The target is a GH18 domain-containing protein from Ganoderma, and the sequence used may be just one domain of it.

Target sequence: MFSSTRMITAVFAALALASTGFAAPAPADGDVSSISARAVAPTSRFVIYSDNWVTGALPAASALKGYNVVALSFLTLNGAVDQAGNWATLSAADKTAKKTEYHNAGIKIIASAFGATDTPTTSGANAVNAANTMAQWVKTNGLDGIDVDYEDLGAMNRGDGAAEKWVSDFTTTLRKTLPQGQYILSHAPLAPWLAPNHQFAAGAYVKINQNVGSLIDWVRDD

Starting binder sequence: MIVPEIRGITAEEVKRAIRQAYPEAEDVDFTVRQLPNGLLYVTVVQTDDGRPIRRTLILRLPP

Here is the predicted structure of the unmutated complex.
Amino acid sequence: MFSSTRMITAVFAALALASTGFAAPAPADGDVSSISARAVAPTSRFVIYSDNWVTGALPAASALKGYNVVALSFLTLNGAVDQAGNWATLSAADKTAKKTEYHNAGIKIIASAFGATDTPTTSGANAVNAANTMAQWVKTNGLDGIDVDYEDLGAMNRGDGAAEKWVSDFTTTLRKTLPQGQYILSHAPLAPWLAPNHQFAAGAYVKINQNVGSLIDWVRDD
Amino acid sequence: MIVPEIRGITAEEVKRAIRQAYPEAEDVDFTVRQLPNGLLYVTVVQTDDGRPIRRTLILRLPP
């Protein structure tokens, strides 16, 4: 188990750069695909991310009253670690019991992919293979979906389109195994990547939203 | 800096802390990340006249 000062530092650094996630979880016709300033719908987006619970176990649903999503950090290119790793070690019966407990409380439980230490594009990972592996992991482990916490800063800053294509291909491929309406798919981009001002030569999340925004249930900055 | 304390990690406790820090924040979406040493990092996104405004809080969850 790794609880580290580096997680705190990474969170603070990401927050110095981040702003906004406006997509509603179930926009019917354009909120994901449009640059709308509309607030996220009031019923749905109380998310808690955890890579390290103090006790190492997921809390009882009563301790999380009012949240509707728990995201287990992280499912990485090299396998599940931290709380996603802990989940993977549970028996099938224990996974089912916890999922039922959370669902009875109105809480969906999803995996959060990548995080600050994974560099999917820079490391040369194949987006389709990664998506197929991670989507199958979600189904095998009985989770309600996946959050894409892509943080390959170097790839996005290069501005050659590789990061945008990687994330777009990854997202498209996820949906082949994780149908919309049945599985949650969210993204947690850094706020500067959402800006329409073309600071990123290949468009960053403006481009990604053009390519695959209709497949994403919501976008929330990290 | 003074780190506000809350009694639990429930959404109601976090919403109360958000309203104390940002009194005009009603029905806002938020995300919580647990940090070591009983700290919570809360991100709130608000829209002000069509523009996103991001707010953050650090809260303490005492033993």

Every structure and outcome here is a computational prediction, and none comes from a binding experiment.

The first step, Gln34→Leu, ranked about level with the starting design. On the binder's first strand, Gln34 had made a backbone-to-backbone hydrogen bond with the target's Tyr49 and rested against its Trp53. Leucine kept both contacts, although the binder shifted. A backbone bond needs no particular side chain, and either residue can lie against an aromatic ring, which may be why the swap mattered so little. The starting design remained the current lead.

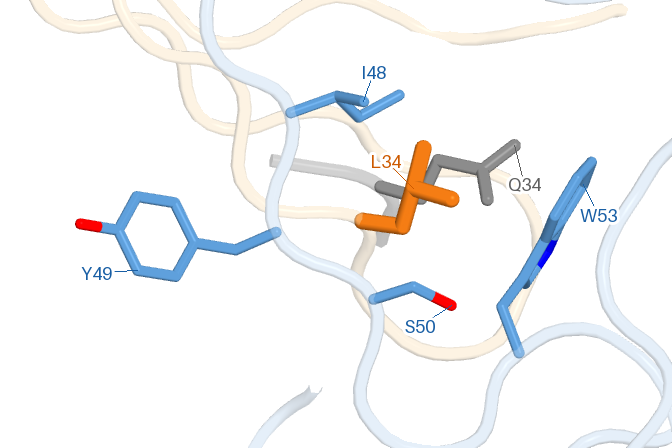
Gln34→Leu beside the target's Tyr49, Ser50 and Trp53, with the old side chain in gray, the new one in orange and target residues in blue. Only one of the repeated predictions is pictured each time, with dashes for its possible hydrogen bonds; the text follows the consensus of the predictions, so the two can differ.

Arg33→Ala, one position back along the strand, ranked lower. The binder's Arg33 had lain against the target's Tyr49 and formed salt bridges with Asp149 and Asp222. Arginine suits such a spot because its long stem can cover a ring while its positive tip reaches acidic groups. Alanine can do neither, and the variant had no reliable predicted binding position. The arginine stayed.

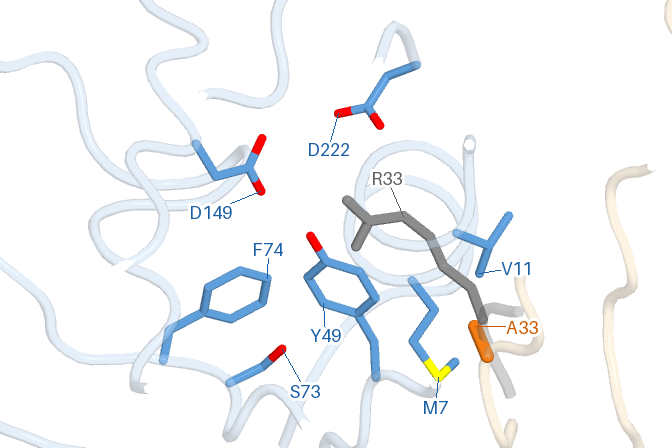
Arg33→Ala, shown with the target's Tyr49, Asp149 and Asp222.

The third step combined Ala11→Phe + Val14→Glu + Phe30→Met + Ile58→Leu and ranked below the current lead. In the binder's helix, Ala11 had sat against the target's Gly66 with a backbone bond to Lys65, while Val14 grazed Tyr67. The binder's Phe30 had nestled against the target's Phe46 and Tyr67, its backbone bonded to Val47. Ile58, on the third strand, had no consistent contact.

The variant could not be placed on the target with confidence and was dropped. Crowding at position 11, a charge at 14 or the lost ring at 30 could each have hurt, but the step did not separate them.

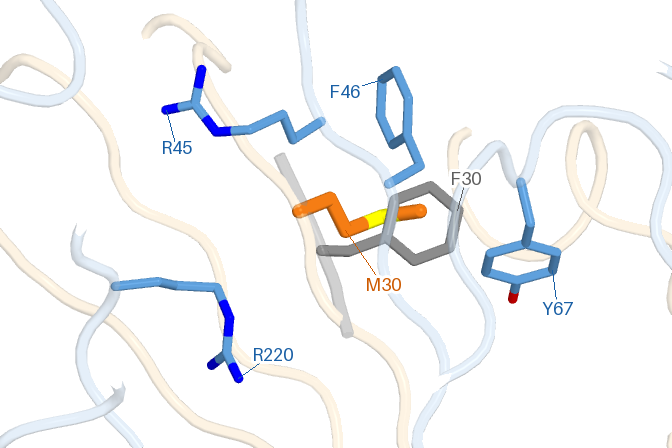
The Phe30→Met edit near the target's Arg45, Phe46 and Tyr67.

A lower rank also followed Thr10→Ala + Pro36→Val + Tyr41→Phe + Val45→Ser. Of these binder residues, only Tyr41 on the second strand had made substantial contact, with the target's Val11 and Phe12. Thr10, in a loop, had brushed the region around the target's Lys65 and Tyr67, Val45 had just reached Asp221, and Pro36 had no regular partner. No dependable arrangement of the complex emerged. Replacing a loop proline or a strand-favoring valine might have unsettled the binder itself, though that is only an inference. None of the edits was kept.

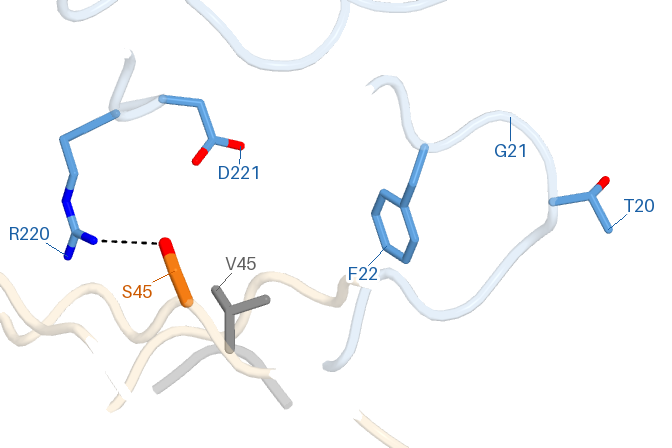
The Val45→Ser edit, with the target's Phe22, Arg220 and Asp221.

In the fifth step, Asp27→Glu ranked higher. Asp27, on the binder's first strand, had no lasting contact with the target. Glutamate carries the same charge on a side chain one carbon longer, and it just reached the target's Phe46 as the binder moved. So faint a touch hardly explains the gain. Glutamate generally fits strands better than aspartate, which may have contributed. This variant became the current lead.

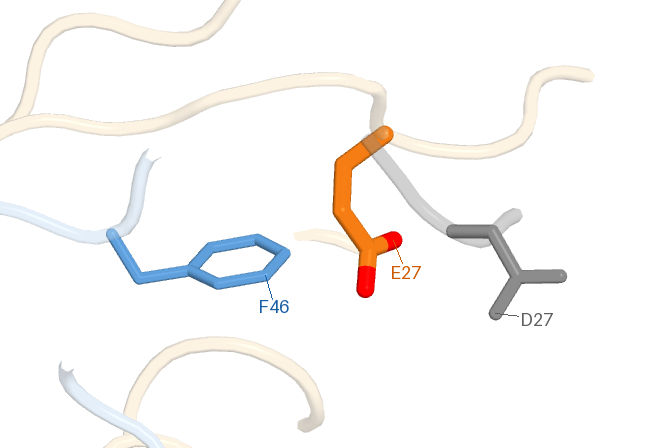
Asp27→Glu next to the target's Phe46, with the old binder overlaid on the new pose.

Leu35→Lys, farther along the same strand, raised the rank as well. Leucine had found no stable partner on the target, whereas lysine formed a salt bridge with the target's Asp51. The binder repositioned and its neighboring residues joined in: Gln34 gave up Trp53 but gained a backbone bond to Asp51 and contact with Asn52, and Pro36 settled against Asp51. A flexible, positive side chain facing an exposed acid plausibly helped secure this end of the strand. Lys35 was carried forward alongside Glu27.

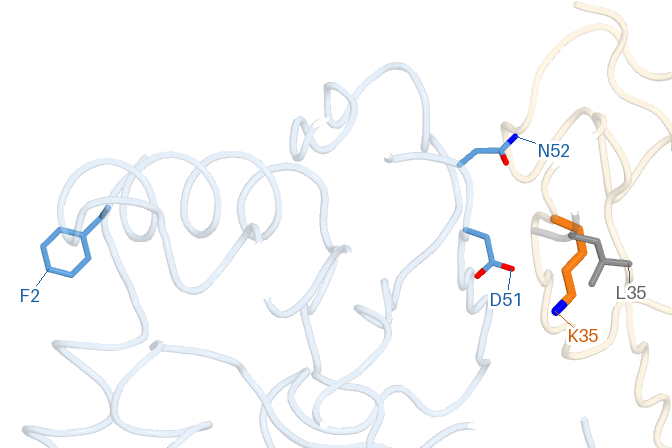
Leu35→Lys with the target's Asp51 and Asn52.

With Gln34→Glu, the design ranked far lower. In the current lead, the binder's Gln34 made backbone bonds to the target's Tyr49 and Asp51, hydrogen-bonded to Ser50, and fitted against Ser50 and Asn52. Glutamate held on to Tyr49 and Ser50, but lost the bond to Asp51 and leaned on Trp53 in place of Asn52. The binder shifted, and its Arg33 no longer lay against the target's Asp222.

The two side chains are almost the same shape, so the new charge may have been awkward near Asp51 in this particular arrangement. The current lead kept its glutamine.

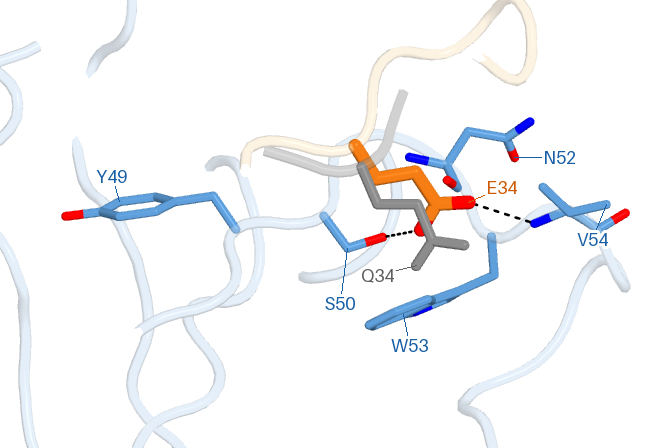
Gln34→Glu among the target's Tyr49, Ser50, Asn52 and Trp53, with the old binder overlaid on the new pose.

The eighth step, Ile9→Val + Val14→Lys + Thr31→Glu + Gln34→Glu, fell far down the ranking and yielded no trustworthy placement. The binder's Ile9, in the loop before the helix, had touched the target's Leu64 and made a backbone hydrogen bond to Tyr67. Val14 had been at the fringe of Tyr67, and Thr31 had rested on Val47 and Tyr49. The edits shortened one hydrophobic side chain and put charges beside largely nonpolar surfaces. Since Gln34→Glu alone had already ranked far lower on this background, the cost of the others could not be judged. The set was discarded.

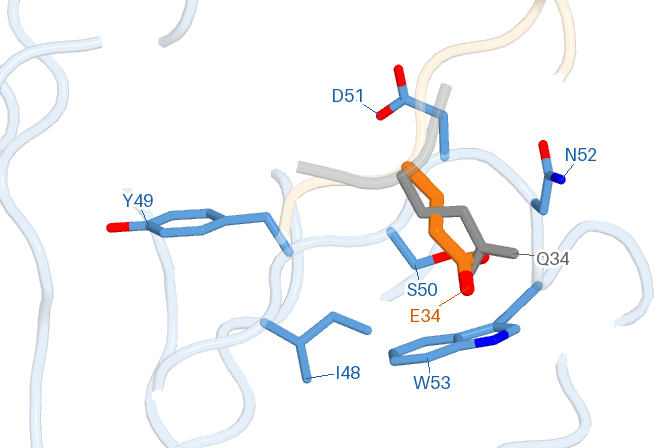
The Gln34→Glu edit near the target's Tyr49, Ser50, Asp51 and Asn52, with the variant overlaid on the earlier design's pose.

Val3→Glu, in the loop at the binder's N-terminus, ranked lower. Neither residue made sustained contact with the target. Elsewhere, the binder's Arg33 stopped lying against the target's Asp222, but the contacts did not reveal how a distant edit would cause that. Val3 was retained.

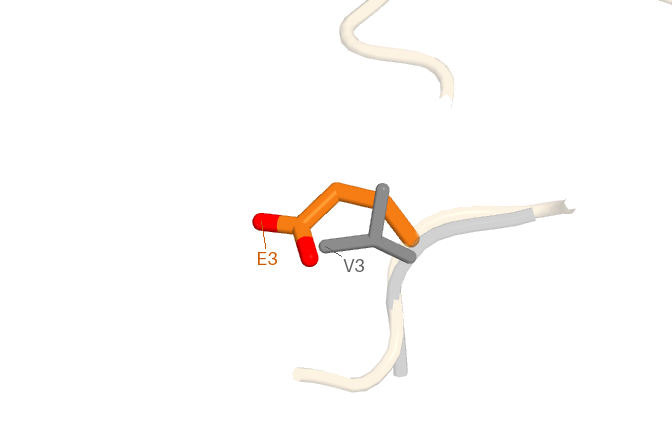
Val3→Glu, with the old binder overlaid on the new pose and no target residue near enough to draw.

Next came Lys15→Asp + Thr31→Arg + Val32→Thr + Pro36→Ala, which ranked far below the current lead. All of these binder positions had been in contact. Lys15 had reached from the helix to the target's Phe46, Thr31 had covered Val47 and Tyr49, and Pro36 had met Asp51. Val32 had made backbone bonds to Val47 and Tyr49 while its side chain sat against Ile48 and Tyr67.

The prediction gave no convincing binding position, and the edits were abandoned. Aspartate lacks lysine's long hydrocarbon stem, and threonine puts a hydroxyl where valine offered a methyl group. Lost hydrophobic contact is therefore a reasonable suspicion, though no single edit could be blamed.

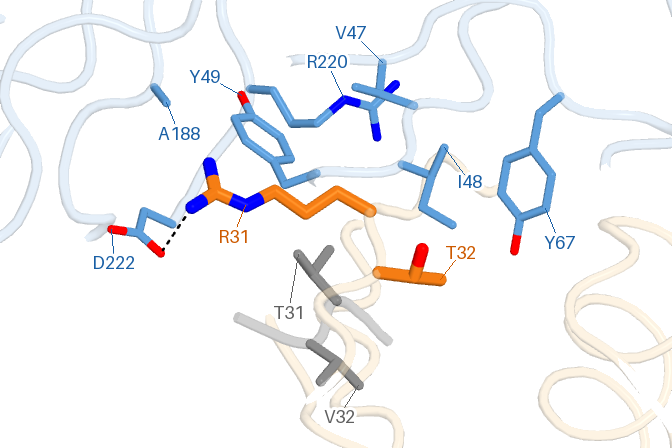
The Thr31→Arg and Val32→Thr edits, with the target's Val47, Ile48, Tyr49 and Tyr67.

Gln34→Ala produced a far lower rank. Of glutamine's contacts with the target's Tyr49, Ser50, Asp51 and Asn52, only the backbone bond to Tyr49 survived. The binder moved, and its Pro36 came away from Asp51. Leucine had been tolerated here in the starting design, so a polar tip was not always required. More likely, a side chain of some length helped seat this end of the strand, and alanine was too small. The edit was not adopted.

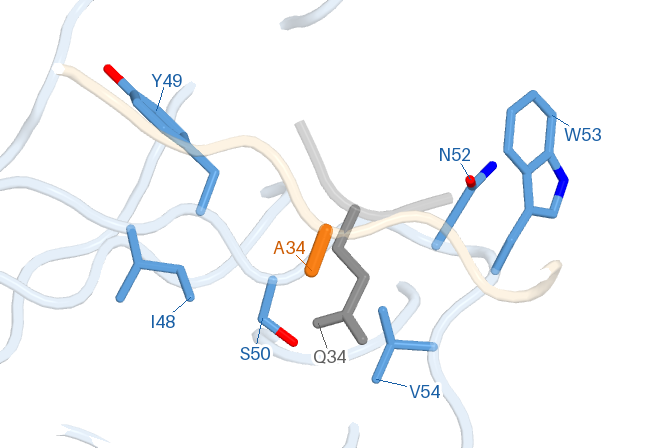
Gln34→Ala beside the target's Tyr49, Ser50 and Asn52.

In the twelfth step, Arg33→Val ranked lower. Valine still touched the target's Tyr49 and, in a shifted position, picked up Met7, but the salt bridges to Asp149 and Asp222 were gone. Together with the alanine result, this suggested that a small nonpolar residue could not replace arginine's reach and charge, even one well suited to a strand. The current lead was unchanged.

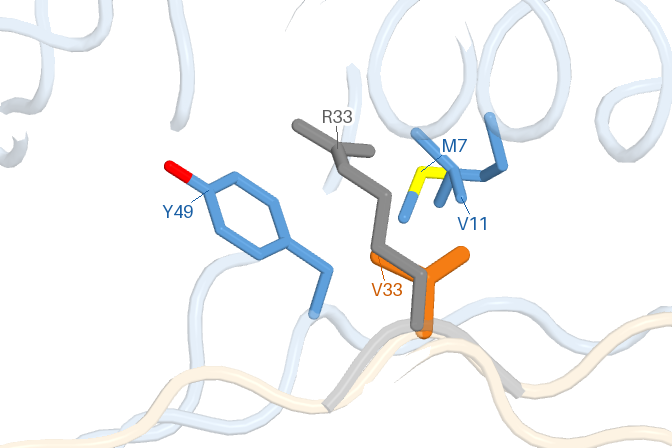
Arg33→Val with the target's Met7, Val11 and Tyr49, the old binder overlaid on the new pose.

Asp29→Glu ranked above the current lead. Both residues, early in the binder's first strand, lay against the target's Ser44 and Arg45 and formed salt bridges with Arg45 and Arg220. Glutamate actually lost aspartate's hydrogen bond to the Arg45 backbone. As the binder shifted, its Gln34 also lost the backbone bond to the target's Tyr49 and its hold on Ser50.

The contacts thus did not account for the gain, although a longer acid may have reached the arginines with less strain. Glu29 joined Glu27 and Lys35 in the current lead.

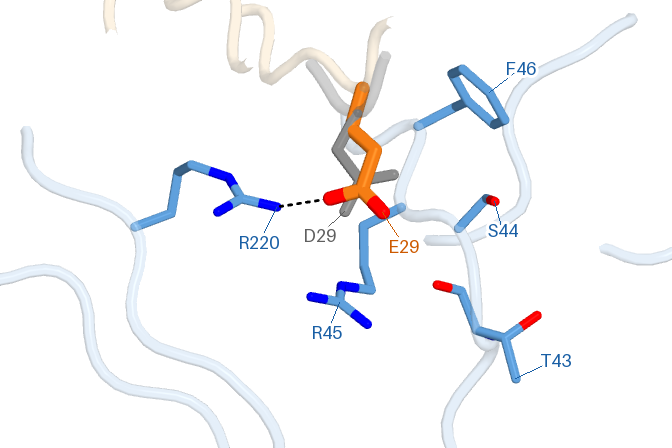
Asp29→Glu near the target's Ser44, Arg45 and Arg220.

The fourteenth step, Gln34→Glu + Gly38→Asn + Thr43→Val + Pro63→Ala, ranked higher. The binder's Gln34 had by then been only skimming the target's Tyr49 and Asp51. Glu34 made backbone bonds to both, and it hydrogen-bonded to and fitted against Ser50 and Asn52. The binder's Lys35 regained its salt bridge with Asp51, and Pro36 returned to that residue too. Position 43 on the second strand remained in marginal contact with the target's Arg220 and Asp221, while positions 38 and 63 still had no persistent partner.

The new contacts clustered around Glu34, yet that edit alone had ranked far lower before Glu29 was present. Its effect apparently depended on the surrounding sequence, and the gain could not be assigned to any one edit. The whole set was carried forward.

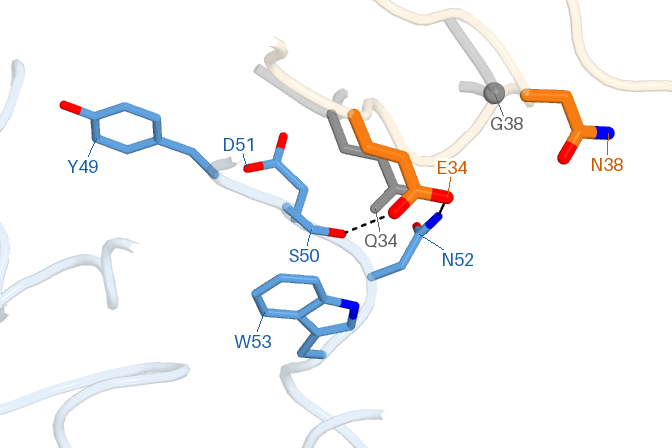
The Gln34→Glu and Gly38→Asn edits, with the target's Tyr49, Ser50, Asp51 and Asn52.

Ile6→Lys, in the binder's N-terminal loop, ranked far lower. Neither side chain engaged the target consistently, but the binder changed position. Its Arg33 gained salt bridges with the target's Asp51 and Asp149, while Thr31 lost a hydrogen bond to Arg220 and Glu34 let go of Ser50. Isoleucine may have been supporting the binder's own fold, though the interface contacts could not show this. The added salt bridges did not rescue the variant, and Ile6 stayed.

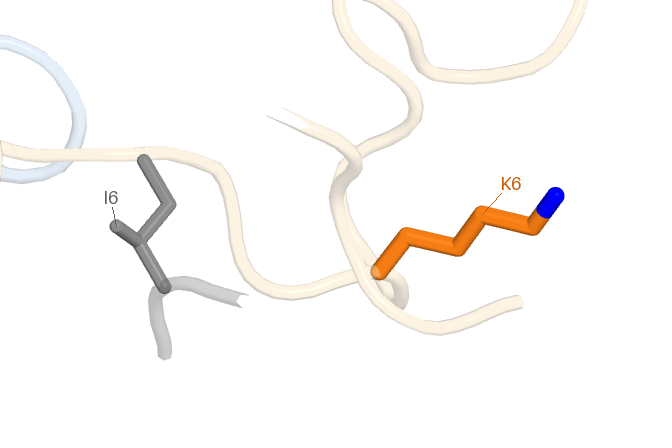
Ile6→Lys, with the old binder overlaid on the new pose and no target residue close enough to show.

For Ile9→Leu + Phe30→Tyr + Val32→Thr + Glu34→Arg, the result was a far lower rank. The binder's Ile9 had been touching the target's Ile48, Phe30 had lain against Phe46 and Tyr67, and Val32 against Ile48 and Tyr67. The edits reshaped this hydrophobic cluster and added hydroxyl groups to it, while reversing the charge that faced the target's Ser50 and Asn52. No credible complex was predicted, and the set was rejected. Val32→Thr had also appeared in the tenth step, but was never tested alone.

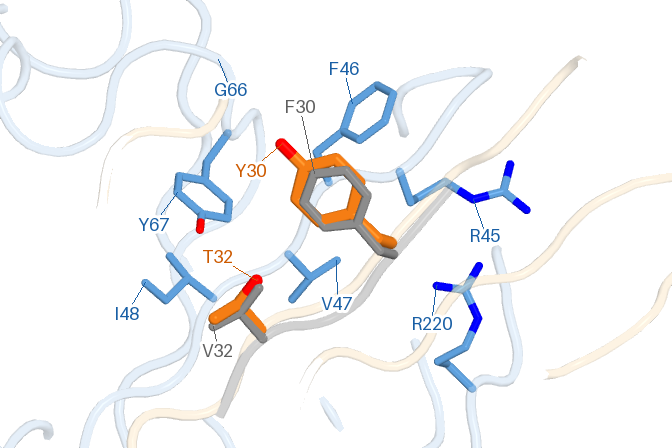
The Phe30→Tyr and Val32→Thr edits near the target's Phe46, Ile48 and Tyr67, with the variant overlaid on the earlier design's pose.

The best design overall came from the fourteenth step. It carried Asp27→Glu + Asp29→Glu + Gln34→Glu + Leu35→Lys + Gly38→Asn + Thr43→Val + Pro63→Ala, ranked far higher than the start and had a confidently predicted interface.

Final binder sequence: MIVPEIRGITAEEVKRAIRQAYPEAEEVEFTVREKPNNLLYVVVVQTDDGRPIRRTLILRLPA

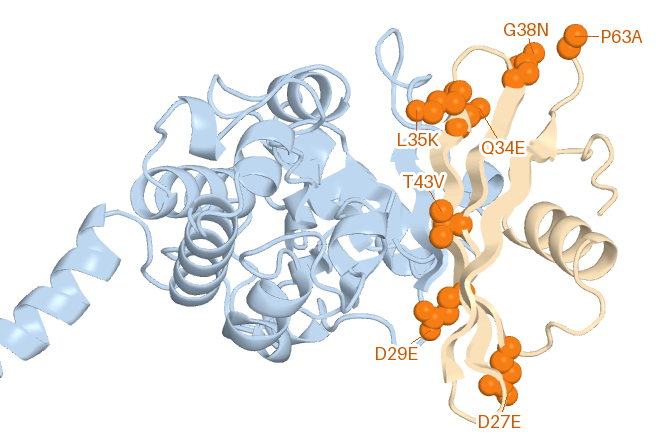
The whole final complex, with the target in pale blue, the binder in pale orange and side chains that differ from the start as orange spheres.

The predictions favored a binder that paired its first strand with the target's Arg45 to Asp51 stretch, through backbone bonds from binder positions 30, 32 and 34. Hydrophobic Ile9, Phe30 and Val32 covered the target's Phe46, Ile48 and Tyr67, supported by a small Ala11 against Gly66, Lys15 against Phe46 and Thr31 over Val47 and Tyr49. These positions were edited only in groups, so their individual preferences remained uncertain.

Around that core, the predictions favored complementary charges: the binder's Glu29 facing the target's Arg45 and Arg220, Arg33 facing Asp222, and Lys35 facing Asp51. The binder's Arg54 also paired with Asp221, though it was never varied. Position 34 did best with a fairly long polar side chain against the target's Ser50 and Asn52, with glutamate succeeding only alongside other edits. The predictions argued against small nonpolar residues at binder position 33, alanine at 34, and sets of edits that made the hydrophobic core more polar. They also disfavored glutamate at 3 and lysine at 6, even though neither position was in regular contact with the target.